# Nanobody substitutions against a Bacteroidota muconolactone isomerase domain

The surface that the nanobody covers is a mostly helical patch, together with part of a neighbouring strand, on a muconolactone isomerase domain-containing protein from Bacteroidota. The structures and the changes in binding described here are all computed, and none is measured.

Target sequence: MKRVQVNIINYLNKITNLQELMPKEFAVVGQWKEQGILEHLYVKDDNTGAFLVFKDTDEARVKELISTLPMFKYFDNVVYSSTEMQF

Starting nanobody: QVQLQESGGGLVQAGGSLRLSCAASEHTYSINAMGWFRQAPGKEREFVAAIIRIADLIYYADSVKGRFTISRDNAKRTQYLQMSSLKPEDTAVYYCAAGRDPPHYNEPKSVDYWGQGTQVTVSS

Numbering runs sequentially along each chain and follows no antibody scheme. In the starting model, the binder's CDR2 lies against target Leu18, Gln19, Met22, Pro23, Phe26 and Val43, and CDR3 also reaches Phe26. Every substitution is in the binder, and each mutant is built from and compared with the best design so far.

1. The mutant p.Ile54Arg + p.Pro103Ile changes CDR2 Ile54, which rests against target Met22, Phe26 and Val43, and CDR3 Pro103, which touches Phe26. Its predicted binding is weaker than that of the starting design, which is kept. The mutant cannot be placed reliably on the target. A charged arginine probably suits the nonpolar surroundings of position 54 poorly, although this pair alone cannot separate the two substitutions.

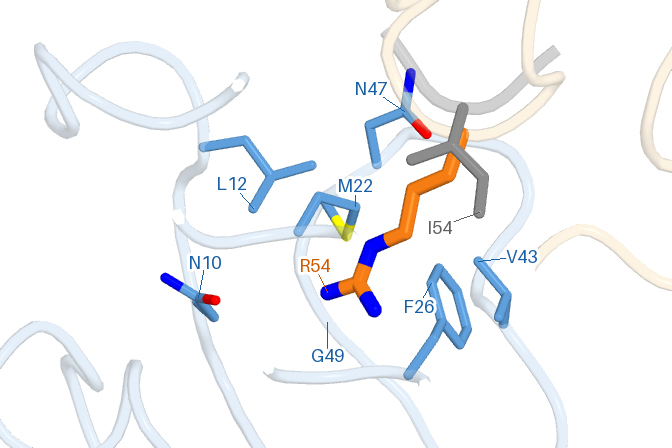
Binder p.Ile54Arg is shown near target Met22, Phe26 and Val43, with the old side chain in gray, the new one in orange and target residues in blue. These views use one predicted model apiece and draw its polar contacts as dashes; the text goes by what most predictions agree on, which may be fewer bonds.

2. In p.His104Tyr + p.Ser110Gly, neither of the original CDR3 residues has a lasting contact with the target. The predicted effect on binding is favorable, and both substitutions are carried forward. Tyr104 hydrogen-bonds to target Glu34, while Gly110 makes no consistent contact. Binder Pro103 also gains a contact with target Gly30, and binder Tyr105 with Phe26. The longer tyrosine may reach a carboxylate that histidine cannot and so settle the loop, but glycine could also help by changing the loop's shape.

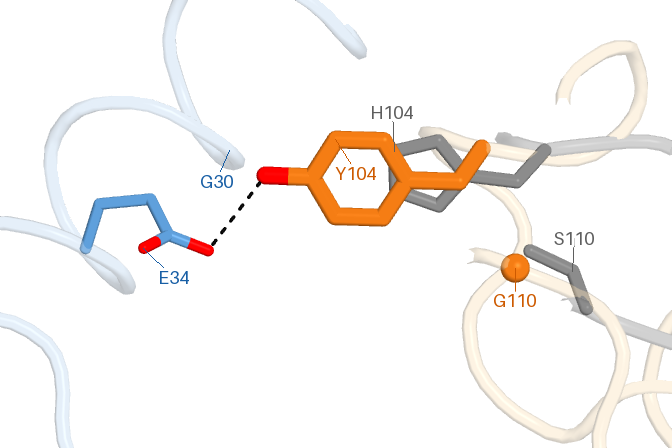
Binder p.His104Tyr + p.Ser110Gly is shown with target Gly30 and Glu34.

3. The mutant p.Leu57Lys + p.Pro102Leu replaces CDR2 Leu57, which sits against target Leu18, Gln19 and Met22, and CDR3 Pro102, which contacts Phe26. For this mutant, predicted binding deteriorates sharply, and the best design so far stays. No dependable bound arrangement emerges. Lysine brings a charge to a largely greasy site, and losing proline may loosen CDR3, so either could be responsible.

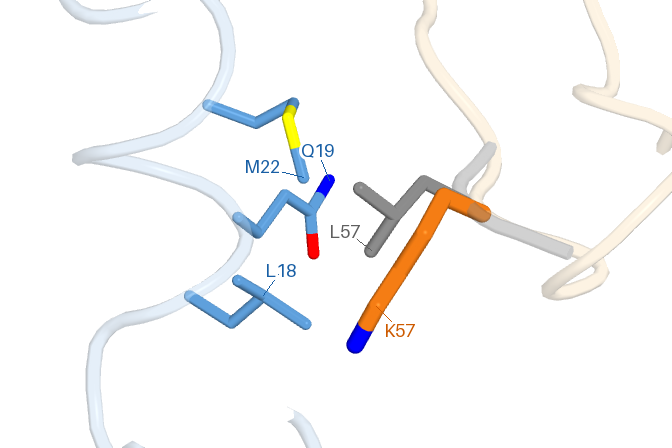
Binder p.Leu57Lys, laid onto the earlier design's pose, is shown with target Leu18, Gln19 and Met22.

4. In p.Pro103Ile + p.Pro108Ala, two CDR3 prolines change: Pro103 touches target Phe26 and Gly30, whereas Pro108 has no regular partner on the target. In the model, this pair appears highly favorable to binding, and it is carried forward. Ile103 keeps both contacts and adds target Val29, while Ala108 remains without a partner. The branched side chain probably covers this nonpolar helix face more fully, though freeing the backbone at 108 may contribute. The result also points to Arg54 as the likelier problem in mutant 1, which shares Ile103.

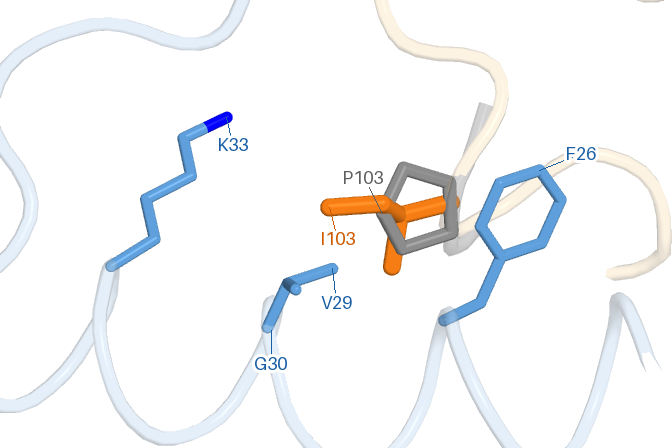
Binder p.Pro103Ile is shown with target Phe26, Val29, Gly30 and Lys33.

5. The mutant p.Ile52Leu + p.Asp101Glu alters CDR2 Ile52, which lies against target Phe26, and CDR3 Asp101, which forms a salt bridge with target Lys33. The pair seems to enhance predicted affinity, and the mutant becomes the best design so far. Leu52 and Glu101 keep the same partners, while binder Ile103 loses its contacts with Val29 and Gly30. The contacts therefore do not explain the gain. Leucine may fit the aromatic ring better, or the longer glutamate may reach the lysine more easily.

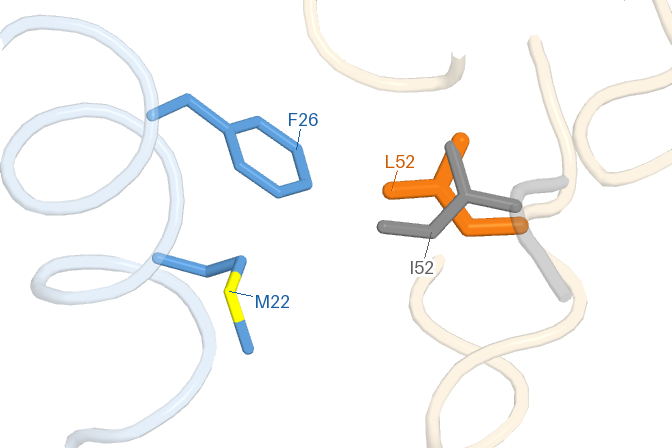
Binder p.Ile52Leu is shown with target Met22 and Phe26.

6. Both substitutions in p.Arg53Tyr + p.Tyr59Asn fall in CDR2. Arg53 forms a salt bridge with target Asp45, and Tyr59 hydrogen-bonds to the backbone of target Gln19 while resting against Gln19 and Pro23. The mutant gives a large loss of predicted affinity and is dropped. Its position on the target is uncertain. Tyrosine cannot supply the positive charge at 53, and asparagine lacks the reach and flat ring of Tyr59, so two anchors may be lost at once.

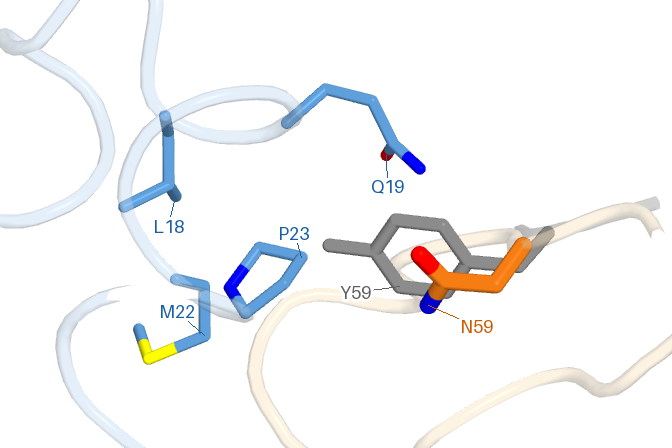
Binder p.Tyr59Asn is shown with target Leu18, Gln19, Met22 and Pro23.

7. In p.Leu57Ile + p.Tyr104Arg, the outgoing residues are Leu57, against target Leu18, Gln19 and Met22, and Tyr104, hydrogen-bonded to target Glu34. This mutant's computed binding is much weaker than that of the best design so far, which is retained. Ile57 keeps the same partners, but Arg104 forms no stable contact despite its complementary charge. Binder Leu52 and Tyr105 also leave Phe26, and the salt bridge from binder Arg53 to Asp45 disappears. Either substitution may shift the binder enough to disturb both loops.

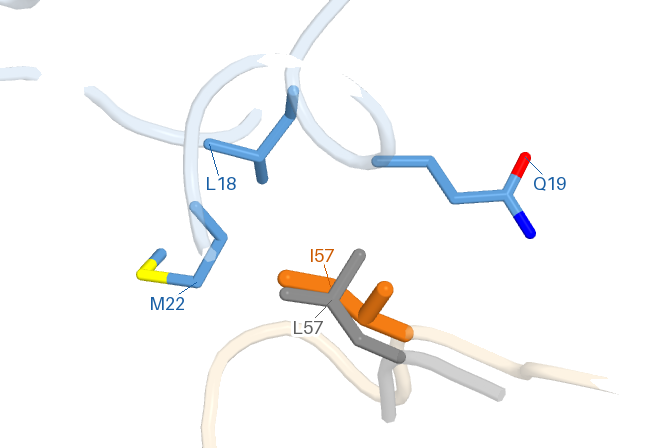
Binder p.Leu57Ile is shown with target Leu18, Gln19 and Met22.

8. The mutant p.Ile58Leu + p.Tyr59Gln changes neighbours in CDR2. Ile58 hydrogen-bonds through its backbone to target Gln19, and Tyr59 bonds to the Gln19 backbone and leans on Gln19 and Pro23. The predicted effect is strongly unfavorable, and neither substitution is kept. Both hydrogen bonds survive, Gln59 still touches Pro23, and binder Lys109 even gains a salt bridge with target Glu34. What goes is the packing of position 59 against Gln19. This suggests that the aromatic ring matters beyond its hydrogen bond, although Leu58 may share the cost.

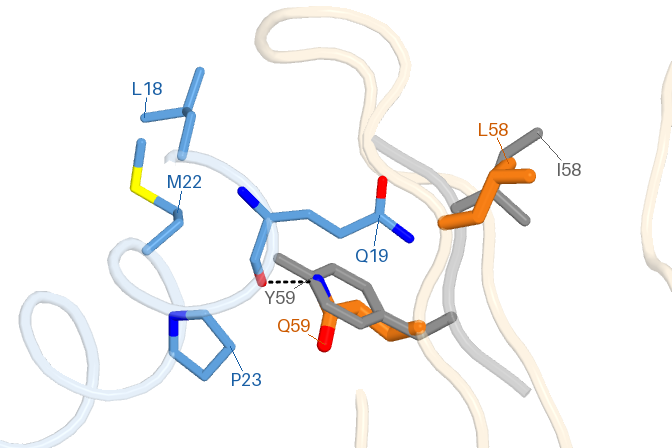
Binder p.Ile58Leu + p.Tyr59Gln is shown with target Leu18, Gln19, Met22 and Pro23.

9. The mutant p.Tyr59Arg + p.Pro102Ala replaces Tyr59, on target Gln19 and Pro23, and Pro102, which now only grazes target Phe26. Modelled binding deteriorates greatly, so the best design so far stands. The model gives no trustworthy placement. Arginine can donate hydrogen bonds, but its flexible, charged chain is probably a poor stand-in for the ring. Alanine at 102 may also relax a useful bend in CDR3.

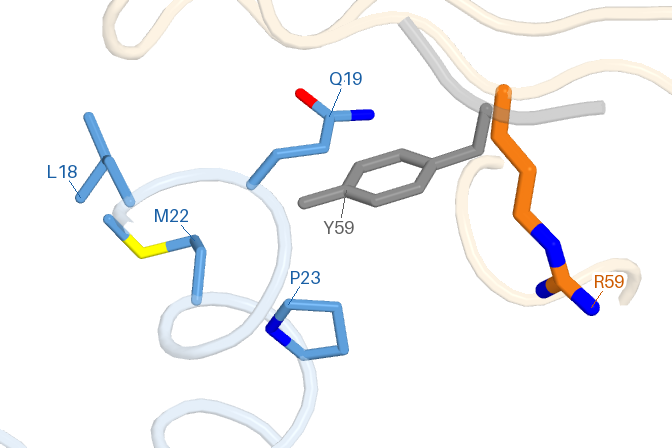
Binder p.Tyr59Arg is shown with target Leu18, Gln19, Met22 and Pro23.

10. In p.Glu101Asp + p.Ile103Leu, the residues replaced are Glu101, paired with target Lys33, and Ile103, against target Phe26. These conservative substitutions appear unfavorable to predicted binding and are not carried forward. Asp101 keeps the salt bridge and Leu103 still touches Phe26, so the contacts offer no explanation. A small difference in reach or branching may matter. The result fits a benefit from Glu101 in mutant 5 without isolating it.

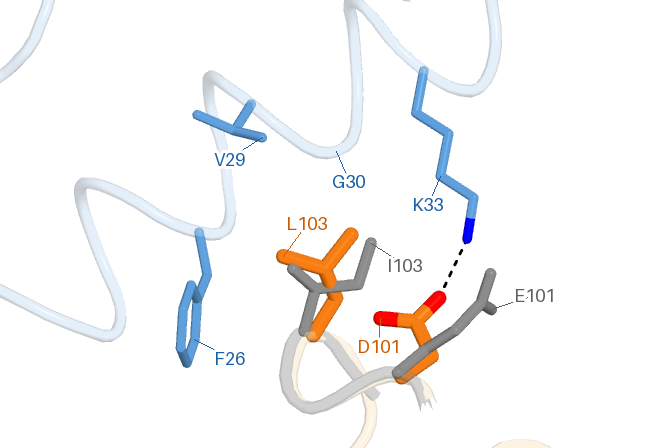
Binder p.Glu101Asp + p.Ile103Leu is shown with target Phe26, Val29, Gly30 and Lys33.

11. The mutant p.Ile54Glu + p.Tyr59Met alters Ile54, now nestled against target Leu12, Met22 and Val43, and Tyr59, on target Gln19 and Pro23. The pair seems to diminish predicted affinity severely and is set aside. No bound position can be assigned with confidence. Glutamate would put a carboxylate among nonpolar residues and near target Asp45, while methionine offers neither the ring nor the hydroxyl of tyrosine.

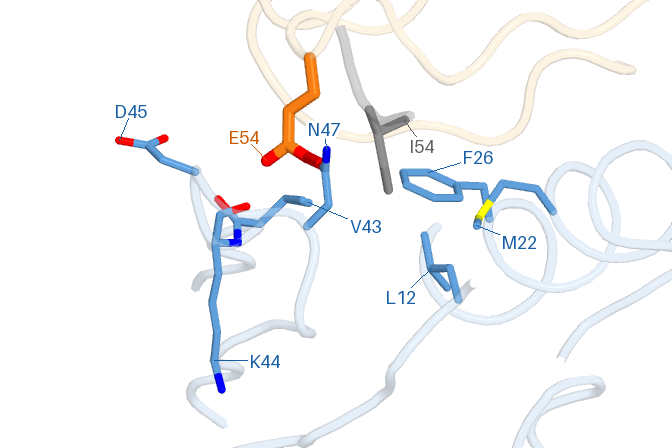
Binder p.Ile54Glu is shown with target Leu12, Met22, Val43 and Asp45.

12. In p.Ile54Asn + p.Tyr59Lys, the same positions change: Ile54 against target Leu12, Met22 and Val43, and Tyr59 against Gln19 and Pro23. The result is a steep loss of predicted affinity, and the best design so far is unchanged. The bound arrangement is again unreliable. Asparagine is neutral, so polarity alone may be costly at 54, but the simultaneous loss of Tyr59 could account for the result.

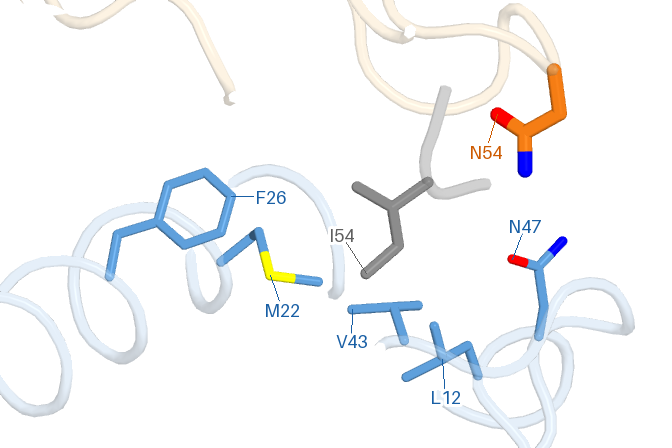
Binder p.Ile54Asn, laid onto the earlier design's pose, is shown with target Leu12, Met22, Phe26 and Val43.

13. The mutant p.Leu52Ala + p.Glu101Val replaces Leu52, against target Phe26, and Glu101, salt-bridged to target Lys33. Its predicted binding is far weaker than that of the best design so far, and it is dropped. Ala52 no longer holds a contact, and Val101 touches Phe26 instead of Lys33. Binder Ile103 leaves Phe26, and binder Ala55 loses its backbone hydrogen bond to target Asn47. Alanine is probably too short, and valine's new contact apparently cannot make up for these losses.

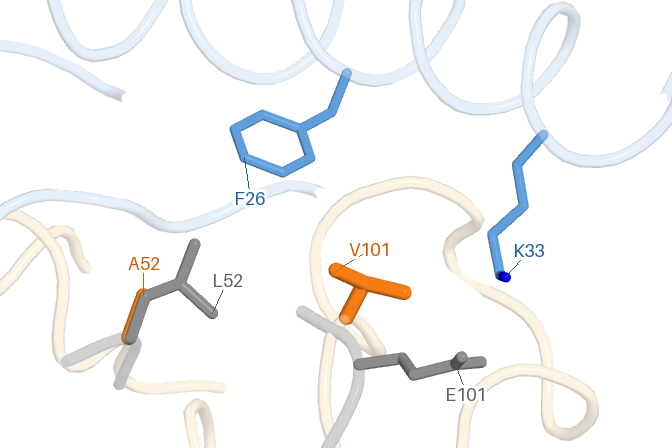
Binder p.Leu52Ala + p.Glu101Val is shown with target Phe26 and Lys33.

14. In p.Arg53Tyr + p.Ile103Leu, the original Arg53 pairs with target Asp45 and Ile103 rests on target Phe26. The computed effect is very unfavorable, and neither substitution is kept. Leu103 maintains its contact, but Tyr53 finds no lasting partner. Mutant 10 also carries Leu103 and loses less, which suggests that the missing Asp45 salt bridge accounts for much of this drop.

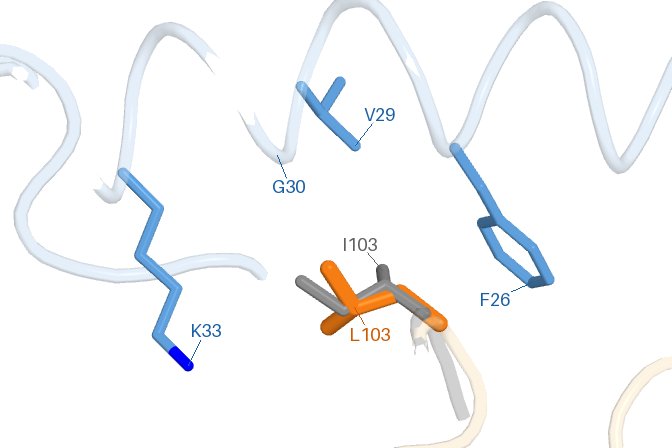
Binder p.Ile103Leu is shown with target Phe26, Val29, Gly30 and Lys33.

15. The mutant p.Glu101Tyr + p.Ile103Gln changes Glu101, paired with target Lys33, and Ile103, on target Phe26. Predicted binding deteriorates markedly, leaving the best design so far in place. Tyr101 has no consistent contact, Gln103 touches Phe26 and Ala27, and binder Tyr105 gains target Pro23. Meanwhile CDR2 loses the contacts of Leu52 with Phe26, Arg53 with Asp45 and Ala55 with Asn47. Removing the acid and making position 103 polar may reposition CDR3 at the expense of CDR2.

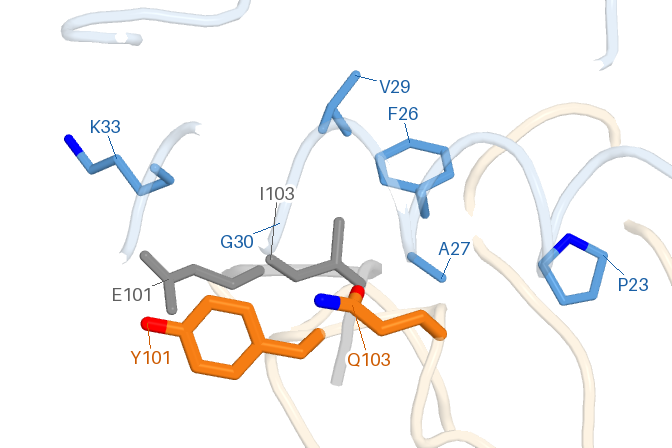
Binder p.Glu101Tyr + p.Ile103Gln is shown with target Pro23, Phe26, Ala27 and Lys33.

16. In p.Arg53Glu + p.Tyr105Ile, the outgoing residues are Arg53, salt-bridged to target Asp45, and CDR3 Tyr105, against target Phe26. In the model, the pair appears highly unfavorable to binding and is not retained. Neither new residue keeps a stable contact. Glu53 is probably repelled by Asp45, and isoleucine may be too short to reach Phe26 as the tyrosine ring does.

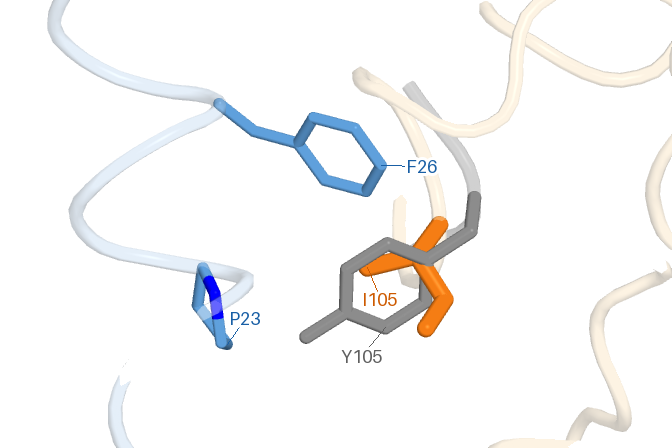
Binder p.Tyr105Ile is shown with target Pro23 and Phe26.

The best design overall is mutant 5, which carries p.Ile52Leu + p.Asp101Glu + p.Pro103Ile + p.His104Tyr + p.Pro108Ala + p.Ser110Gly. Its predicted binding is much stronger than that of the starting nanobody, and its interface is modelled with confidence.

Final nanobody: QVQLQESGGGLVQAGGSLRLSCAASEHTYSINAMGWFRQAPGKEREFVAAILRIADLIYYADSVKGRFTISRDNAKRTQYLQMSSLKPEDTAVYYCAAGREPIYYNEAKGVDYWGQGTQVTVSS

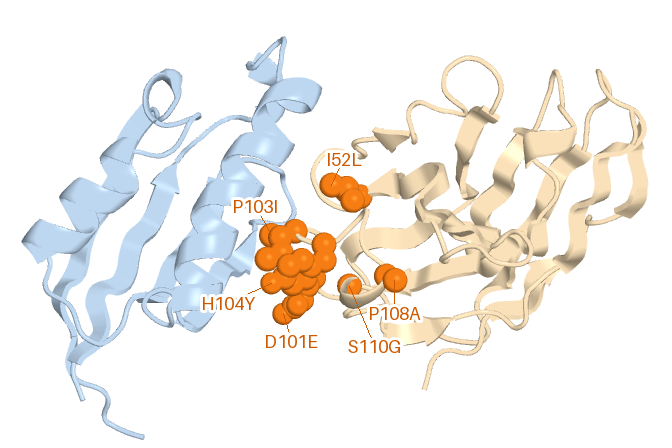
The whole final complex is shown with the target in pale blue, the binder in pale orange and the side chains that differ from the start as orange spheres.

The predictions favor a binder that covers the target's nonpolar centre and pairs with the polar groups around it, although every substitution is tested in a pair and single-position preferences are inferred. Target Phe26 is best served by binder Leu52, Ile103 and the aromatic Tyr105. Binder Ile54 and Leu57 supply aliphatic side chains for target Leu12, Leu18, Met22 and Val43. Tyr59 offers both a ring and a hydrogen bond at Gln19 and Pro23, and all mutants that replace it fare much worse. Around the edge, the models favor a positive Arg53 for target Asp45, an acidic Glu101 for Lys33 and Tyr104 for Glu34, supported by backbone hydrogen bonds from binder Ala55 to Asn47 and Ile58 to Gln19. They argue against charged or polar residues at 54, a charge at 57, a small residue at 52, replacing Pro102, and giving up either salt bridge, even when new contacts appear elsewhere.